# Editing a minibinder against a Planctomycetaceae protein

The target is a carboxypeptidase regulatory-like domain-containing protein from a Planctomycetaceae bacterium.

Target sequence: MANSKTRYCSHTGLALAALAMLFAQGCHKSEVQLGAVQGEVTLDGQPLADATVRFIPTAGGRTAFGRTDTKGHYKMLYSASASGALVGSMRVEITTGDPDAPTPTEKVPAKYNVSSELTAEVGSKSNVLDFPLTSK

Starting binder: MTVEEVKRIFKNPKAKEILREHFPGFPPNASYYISDEELMEYFKEFVEYLREKGYPEEAEILLSLQ

Co-folded model of the target and the binder:
């Protein structure tokens, strides 16, 4: 019957120091800085509902996702438990429709998704970033 | 659990329904646009989140889909 408490206590100070450093780094998330992001997406001046917004860090790192509501408003999610997006420069991609839906429809031109020209800058605090799109 | 099984789960309409109910801001097509590693982490985190928030039946449903 292995006792994790016994193993933890029996290690030398050098081993404990190494473990403490690993836990401290993981607990602080010092390598990840997030900024809160929200905003509005419109297409030809009308709210674009049910759109997926992707913030892709140009310096690398995890893509953040958002979905617009019926009023075209979105908030970015970094993970299931953390909202926002990495601080820094972003390539932004916006798509509509669900490829697996019975009637999938893309309303947004390629210049806003597969060939996106959209960019954004995410600061370390709250960011309001609006995307006024056109169908042409 | 393999990345291919998780990809099939995210394509399942029931999984998309669970995501919309518990994360209305989470995009239903995220699985098309992230790396295999990110997808696996998202899935694990979401299952754990459902359990922690009192939805273990929906977590088990996700794990059973393919």
């Amino acid at each position: 019957m292995a006792n994790s408490k016994t193993r933890y206590c029996s290690h030398t100070g050098l081993a404990l120091a190494a473990l403490a450093m690993l836990f401290a780094q993981g607990c602080h998330k010092s390598e990840v800085q997030l900024g809160a992001v929200q905003g509005e997406v419109t297409l030809d001046g009308q709210p674009l509902a049910d759109a997926t917004v992707r913030f892709i860090p140009t310096a690398g790192g995890r893509t953040a996702f958002g979905r617009t509501d019926t009023k075209g408003h979105y908030k970015m999610l970094y993970s299931a438990s953390a909202s926002g997006a990495l601080v820094g420069s972003m390539r932004v991609e916006i798509t509509t429709g669900d490829p697996d839906a019975p009637t999938p429809t893309e309303k947004v031109p390629a210049k806003y998704n597969v060939s996106s020209e959209l960019t954004a800058e995410v600061g370390s605090k709250s960011n309001v970033l609006d995307f006024p799109l056109t169908s042409k | 659990m393999t990345v291919e099984e998780v990809k099939r789960i995210f394509k399942n309409p029931k999984a998309k329904e669970i995501l919309r109910e518990h994360f209305p801001g989470f995009p239903p097509n995220a699985s098309y646009y992230i790396s295999d590693e990110e997808l696996m982490e998202y899935f694990k985190e979401f299952v754990e989140y459902l359990r922690e928030k009192g939805y273990p039946e929906e977590a088990e449903i996700l794990l059973s889909l393919q």

None of these binders has been made or tested, so every structure and binding effect is a prediction.

## R20->K/E41->D

What do the charge-preserving edits R20->K/E41->D do to the starting binder?

Prediction: Affinity is expected to hold steady, leaving the starting design as the current lead. Neither side chain at position 20, in helix 2, steadily touches the target. In helix 3, the shorter aspartate only grazes target R62, giving up glutamate's salt bridge.

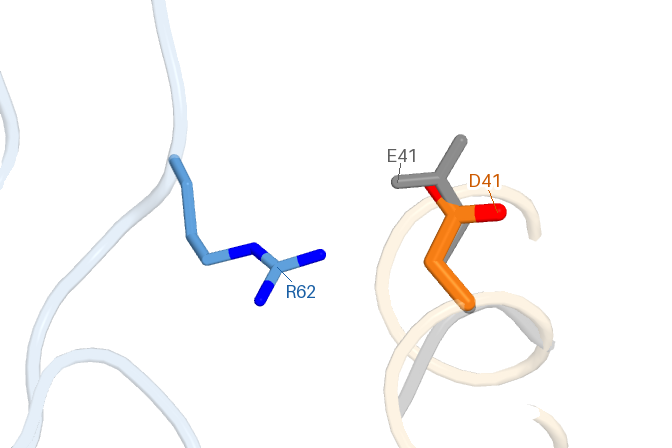
E41->D near target R62 (blue), with the old side chain gray, the new one orange and the old binder overlaid on the new pose. Each close-up shows one of several predicted models, with close polar atoms joined by dashes; only those that persist from model to model count as bonds in the text.

## Y42->F

What happens when Y42->F removes a hydroxyl from helix 3?

Prediction: Binding is modelled as about the same. Tyrosine rests against target R62 and hydrogen-bonds to the backbone of target Y78. Phenylalanine meets target A80 instead, and new hydrogen bonds from the binder's loop may compensate.

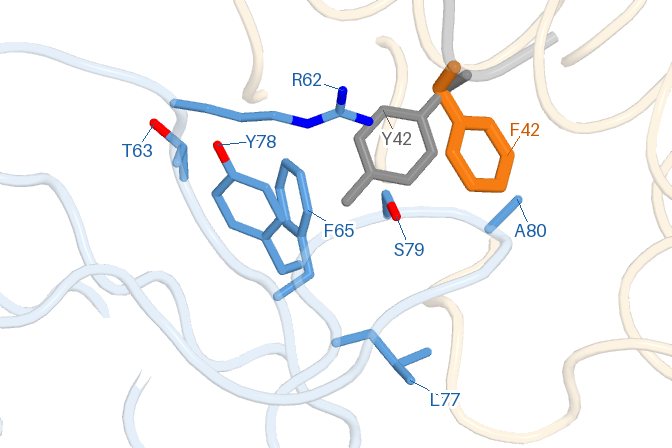
Y42->F among target R62, Y78 and A80.

## Y32->R

How does Y32->R, a positive charge in the loop, fare?

Prediction: This mutant is expected to match the current lead. Tyrosine lies against target P99 and D100, hydrogen-bonding to the latter. Arginine merely brushes P99 and forms no salt bridge with D100.

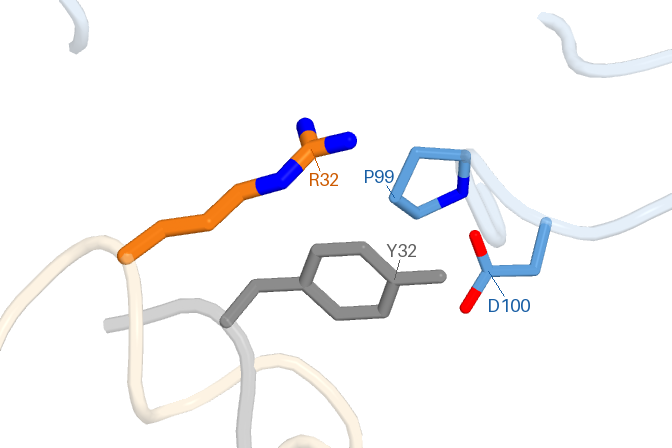
Y32->R beside target P99 and D100.

## F23->M/N29->T

What comes of the loop edits F23->M/N29->T?

Prediction: Little change in affinity is expected. Methionine keeps phenylalanine's nonpolar contact with target A80, while threonine touches target D98 as well as asparagine's partner, P99. Both seem to fill much the same roles as before.

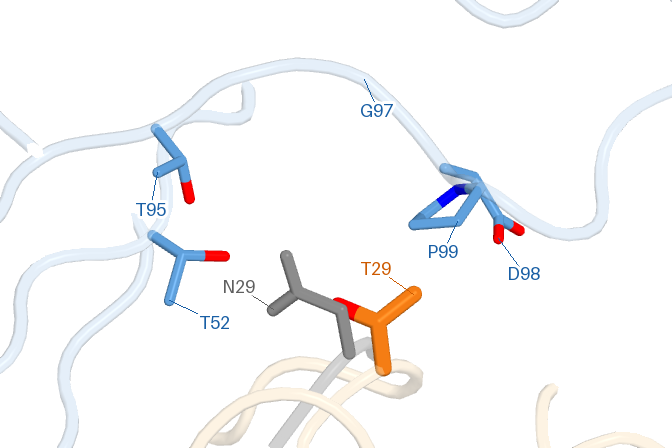
N29->T near target G97, D98 and P99.

## E38->I

Does the hydrophobic edit E38->I in helix 3 matter?

Prediction: By the model, binding is about as likely as before. A hydrogen bond to the backbone of target T63 gives way to packing against target R62, apparently an even trade.

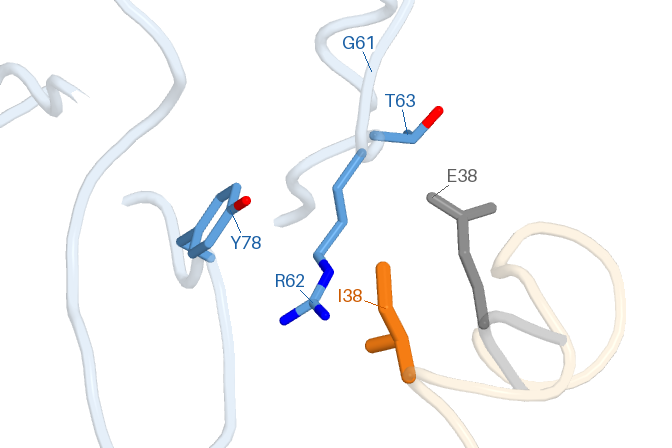
E38->I beside target R62 and T63.

## E41->Q

What if E41->Q removes a charge from helix 3?

Prediction: Expected affinity hardly moves. Glutamine loses the salt bridge to target R62 and finds no lasting replacement, again suggesting that this bridge is dispensable.

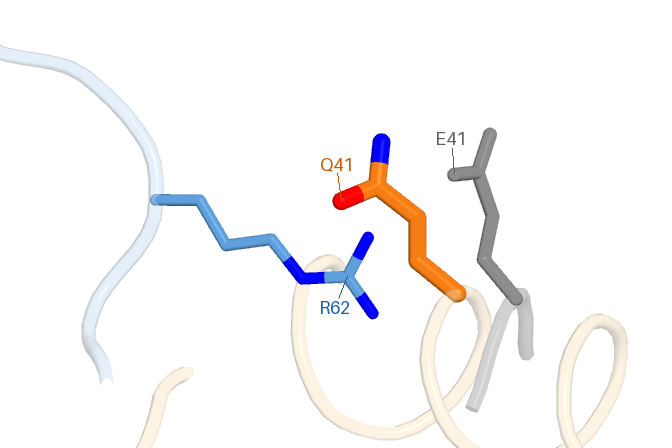
E41->Q with target R62.

## P27->E

How does the loop respond to P27->E?

Prediction: The mutant is expected to be a comparable binder. Proline sits against target T52 and F65; glutamate keeps T52 and pairs with target R67. The binder shifts, however, and its Y32, E38 and Y42 lose hydrogen bonds, perhaps cancelling the gain.

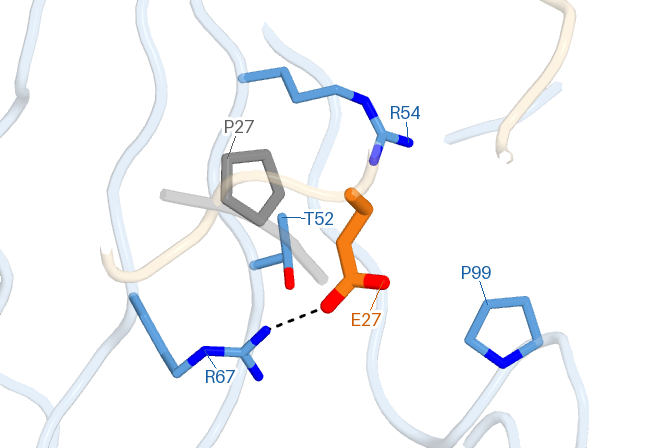
P27->E near target T52 and R67, with the old binder overlaid on the new pose.

## R20->T/F46->I

What follows when R20->T/F46->I shrinks side chains in helices 2 and 3?

Prediction: Binding is predicted to stay level. Threonine grazes target R67 where arginine has no stable partner, and isoleucine, like phenylalanine, only skims target A80. Both positions look peripheral.

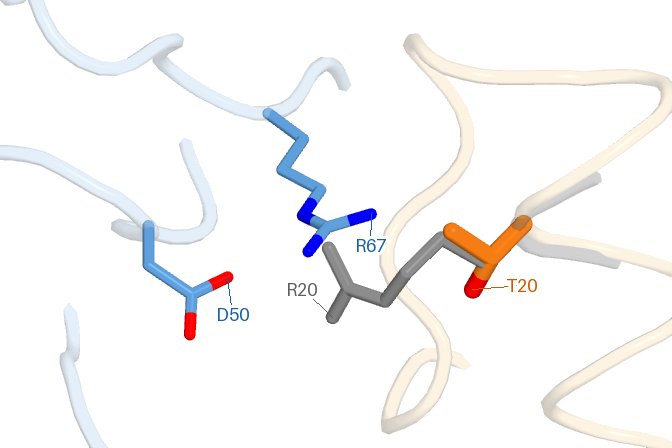
R20->T near target D50 and R67.

## Y33->F/E38->K

What does Y33->F/E38->K, a loop edit plus a charge reversal in helix 3, do?

Prediction: Similar affinity is expected, so the starting design remains the current lead. The ring at 33 moves from target R54 to F65, and lysine loses glutamate's hydrogen bond to target T63. As the binder repositions, its Y32 finds hydrogen bonds to target R54 and T95, possibly offsetting the losses.

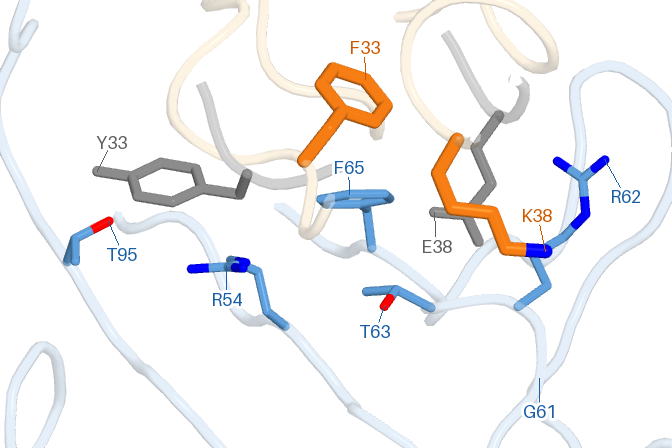
Y33->F/E38->K among target R54, T63 and F65.

## Y32->L

What is the effect of an aliphatic loop residue, Y32->L?

Prediction: The edit is expected to enhance affinity, and this mutant becomes the current lead. Leucine leaves tyrosine's partners, target P99 and D100, for target P104. Binder P28 now lies against P99, and binder N29 hydrogen-bonds to that proline's backbone. A compact hydrophobic residue may let the loop settle in a way that tyrosine and arginine do not.

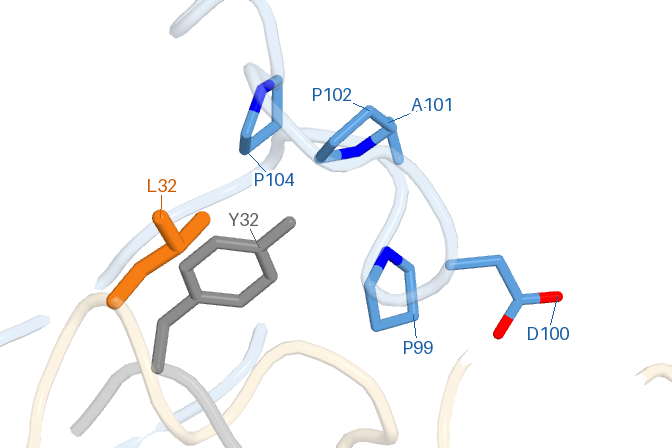
Y32->L near target P99, D100 and P104.

## P28->L

With L32 in place, how does the loop take P28->L?

Prediction: This mutant is expected to be a weaker binder. Proline contacts target P99, whereas leucine meets the charged D100. That poorer chemical match, or the loss of proline's rigidity, could be responsible.

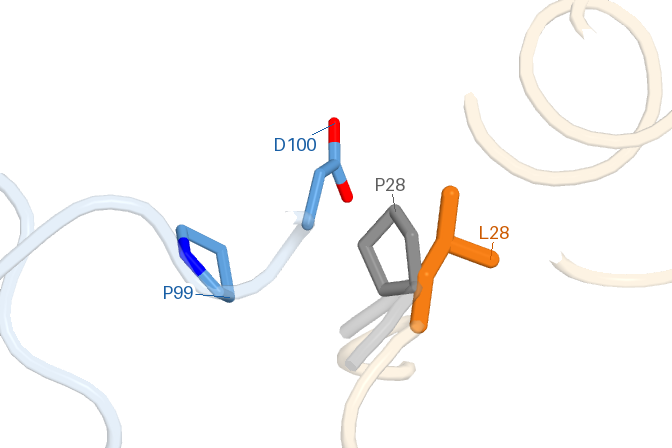
P28->L beside target P99 and D100.

## F23->L

What happens when F23->L removes an aromatic ring from the loop?

Prediction: The edit is predicted to diminish binding. In the current lead, phenylalanine spans target L77, S79 and A80, but leucine reaches only A80. The pose changes and binder F26 leaves target F65, suggesting that branched leucine supports the neighbouring packing less well.

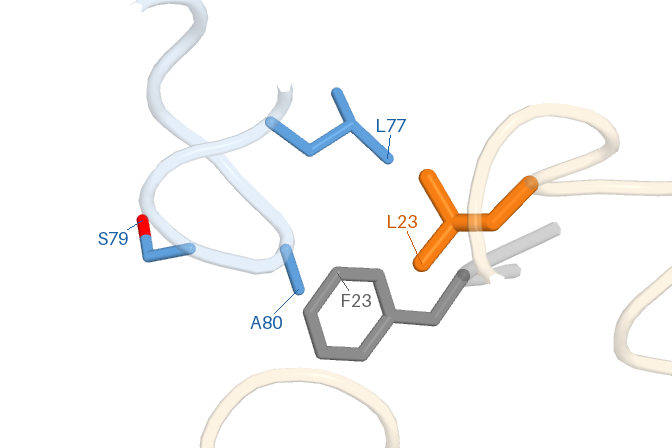
F23->L with target L77, S79 and A80.

## N29->S

How does a shorter polar loop residue, N29->S, fare?

Prediction: A large boost in binding is predicted, and the edit joins Y32->L in the current lead. Asparagine hydrogen-bonds to the target backbone at D98, P99 and A101. Serine stays against P99 but bonds to target D100. The binder shifts, bringing its K11 against D100 and its K16 into salt bridges with D98 and D100. The small side chain may give these lysines better access to the acidic loop.

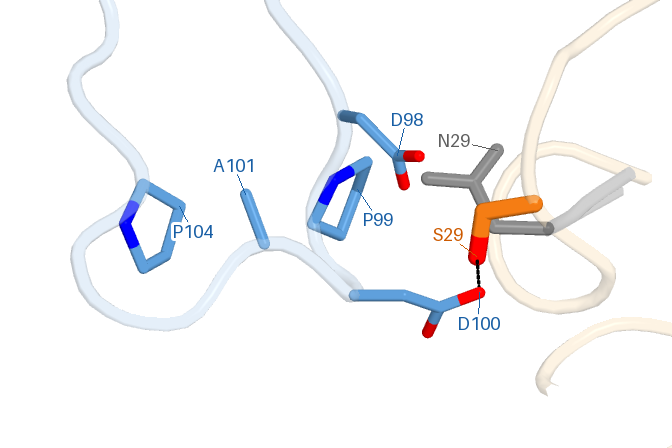
N29->S among target D98, P99, D100 and A101.

## I34->P/K44->E

What results from I34->P/K44->E, in the loop and helix 3?

Prediction: The mutant is expected to be a stronger binder and takes over as the current lead. Proline keeps isoleucine's contacts with target I56 and T63 but releases R54. Position 44 has no steady target partner either way. Binder S29 gains a hydrogen bond to target D98, and binder L32 reaches target T95. Loop stiffening or altered charge may help, but neither edit is tested alone.

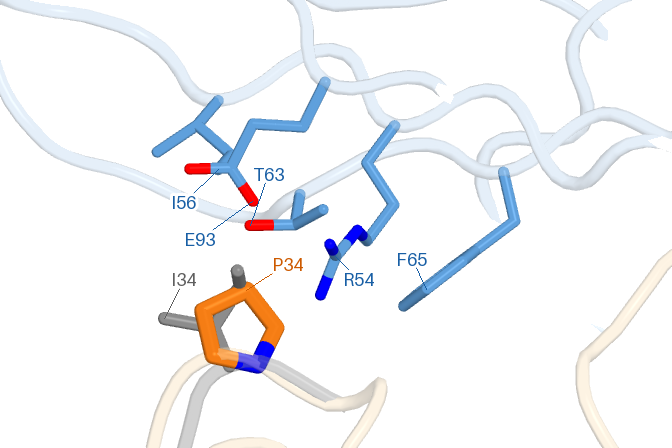
I34->P near target R54, I56 and T63.

## F23->W

What does a larger ring, F23->W, do in the loop?

Prediction: By the model, this mutant is far less likely to bind. Tryptophan touches target L77, S79 and A80, where phenylalanine now meets only A80. Yet binder F26 loses target F65, and binder K11 and K16 lose packing against target D100. The extra bulk seems to disturb the wider interface.

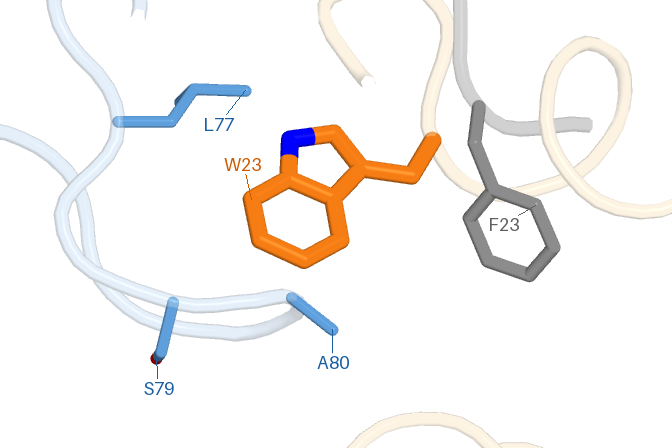
F23->W beside target L77, S79 and A80.

## Y42->N

What if Y42->N puts a small amide in helix 3?

Prediction: Affinity is expected to be similar, and the current lead stands. Asparagine keeps a hydrogen bond to target R62 but lacks tyrosine's packing against R62 and F65 and its bonds to the target backbone. A salt bridge from binder E41 to R62 may compensate.

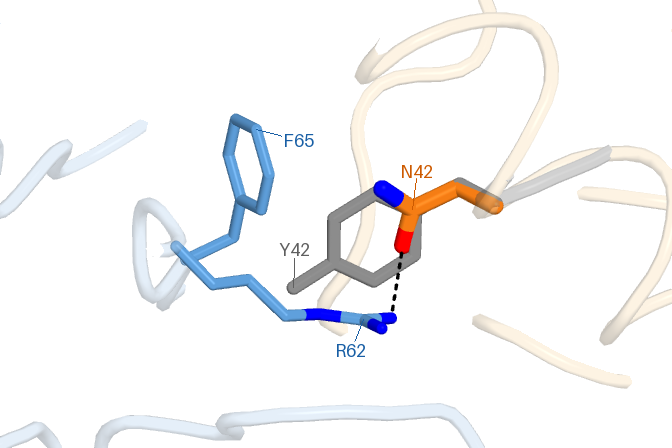
Y42->N near target R62 and F65, with the old binder overlaid on the new pose.

## E41->P

How does helix 3 respond to E41->P?

Prediction: The edit is expected to reduce affinity and is not kept. Glutamate only brushes target R62 here, and proline has no stable contact, so that difference explains little. Since aspartate and glutamine are tolerated in earlier mutants, proline probably distorts the helix. Consistent with this, binder E38 and E45 lose packing against target T63 and S79, respectively.

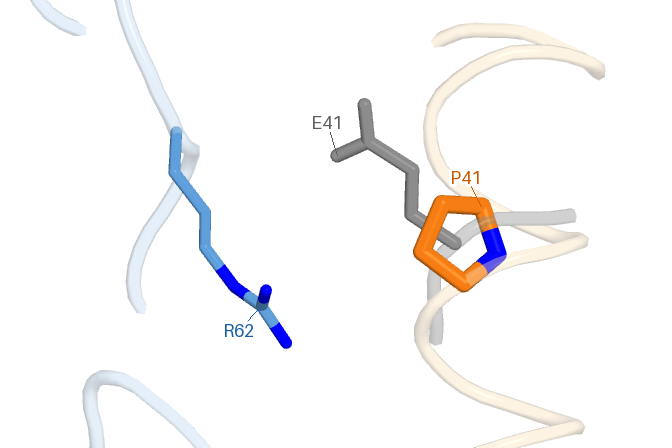
E41->P with target R62.

## Y32->L/N29->S/I34->P/K44->E

The best design overall carries these four edits. It is expected to be a far stronger binder than the start, and its interface is modelled with confidence.

Final binder: MTVEEVKRIFKNPKAKEILREHFPGFPPSASLYPSDEELMEYFEEFVEYLREKGYPEEAEILLSLQ

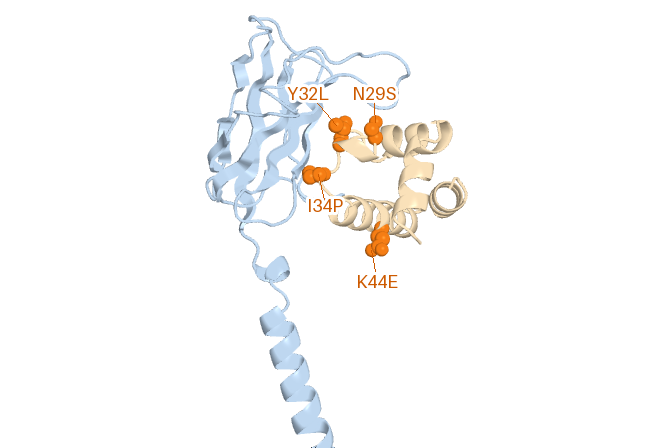
The final complex, with the target pale blue, the binder pale orange and the edited side chains as orange spheres.

## What this target wants

At the target's acidic D98–D100 loop, the predictions favor a small hydrogen-bonding serine at binder position 29 and a compact hydrophobic leucine at 32, with binder K11 and K16 supplying positive charge.

The target's strand surface around T52, I56 and F65 is covered by rings: binder F26, P27, Y33 and P34, the last favored only as tested with E44. Binder F23 meets target A80. In helix 3, binder E38 and Y42 hydrogen-bond to target T63 while binder E45 pairs with target R62, though positions 38 and 42 tolerate quite different side chains.

The predictions disfavor leucine or tryptophan at binder position 23, leucine in place of P28, and proline at 41. An added local contact is worth little if the rest of the interface loosens to accommodate it.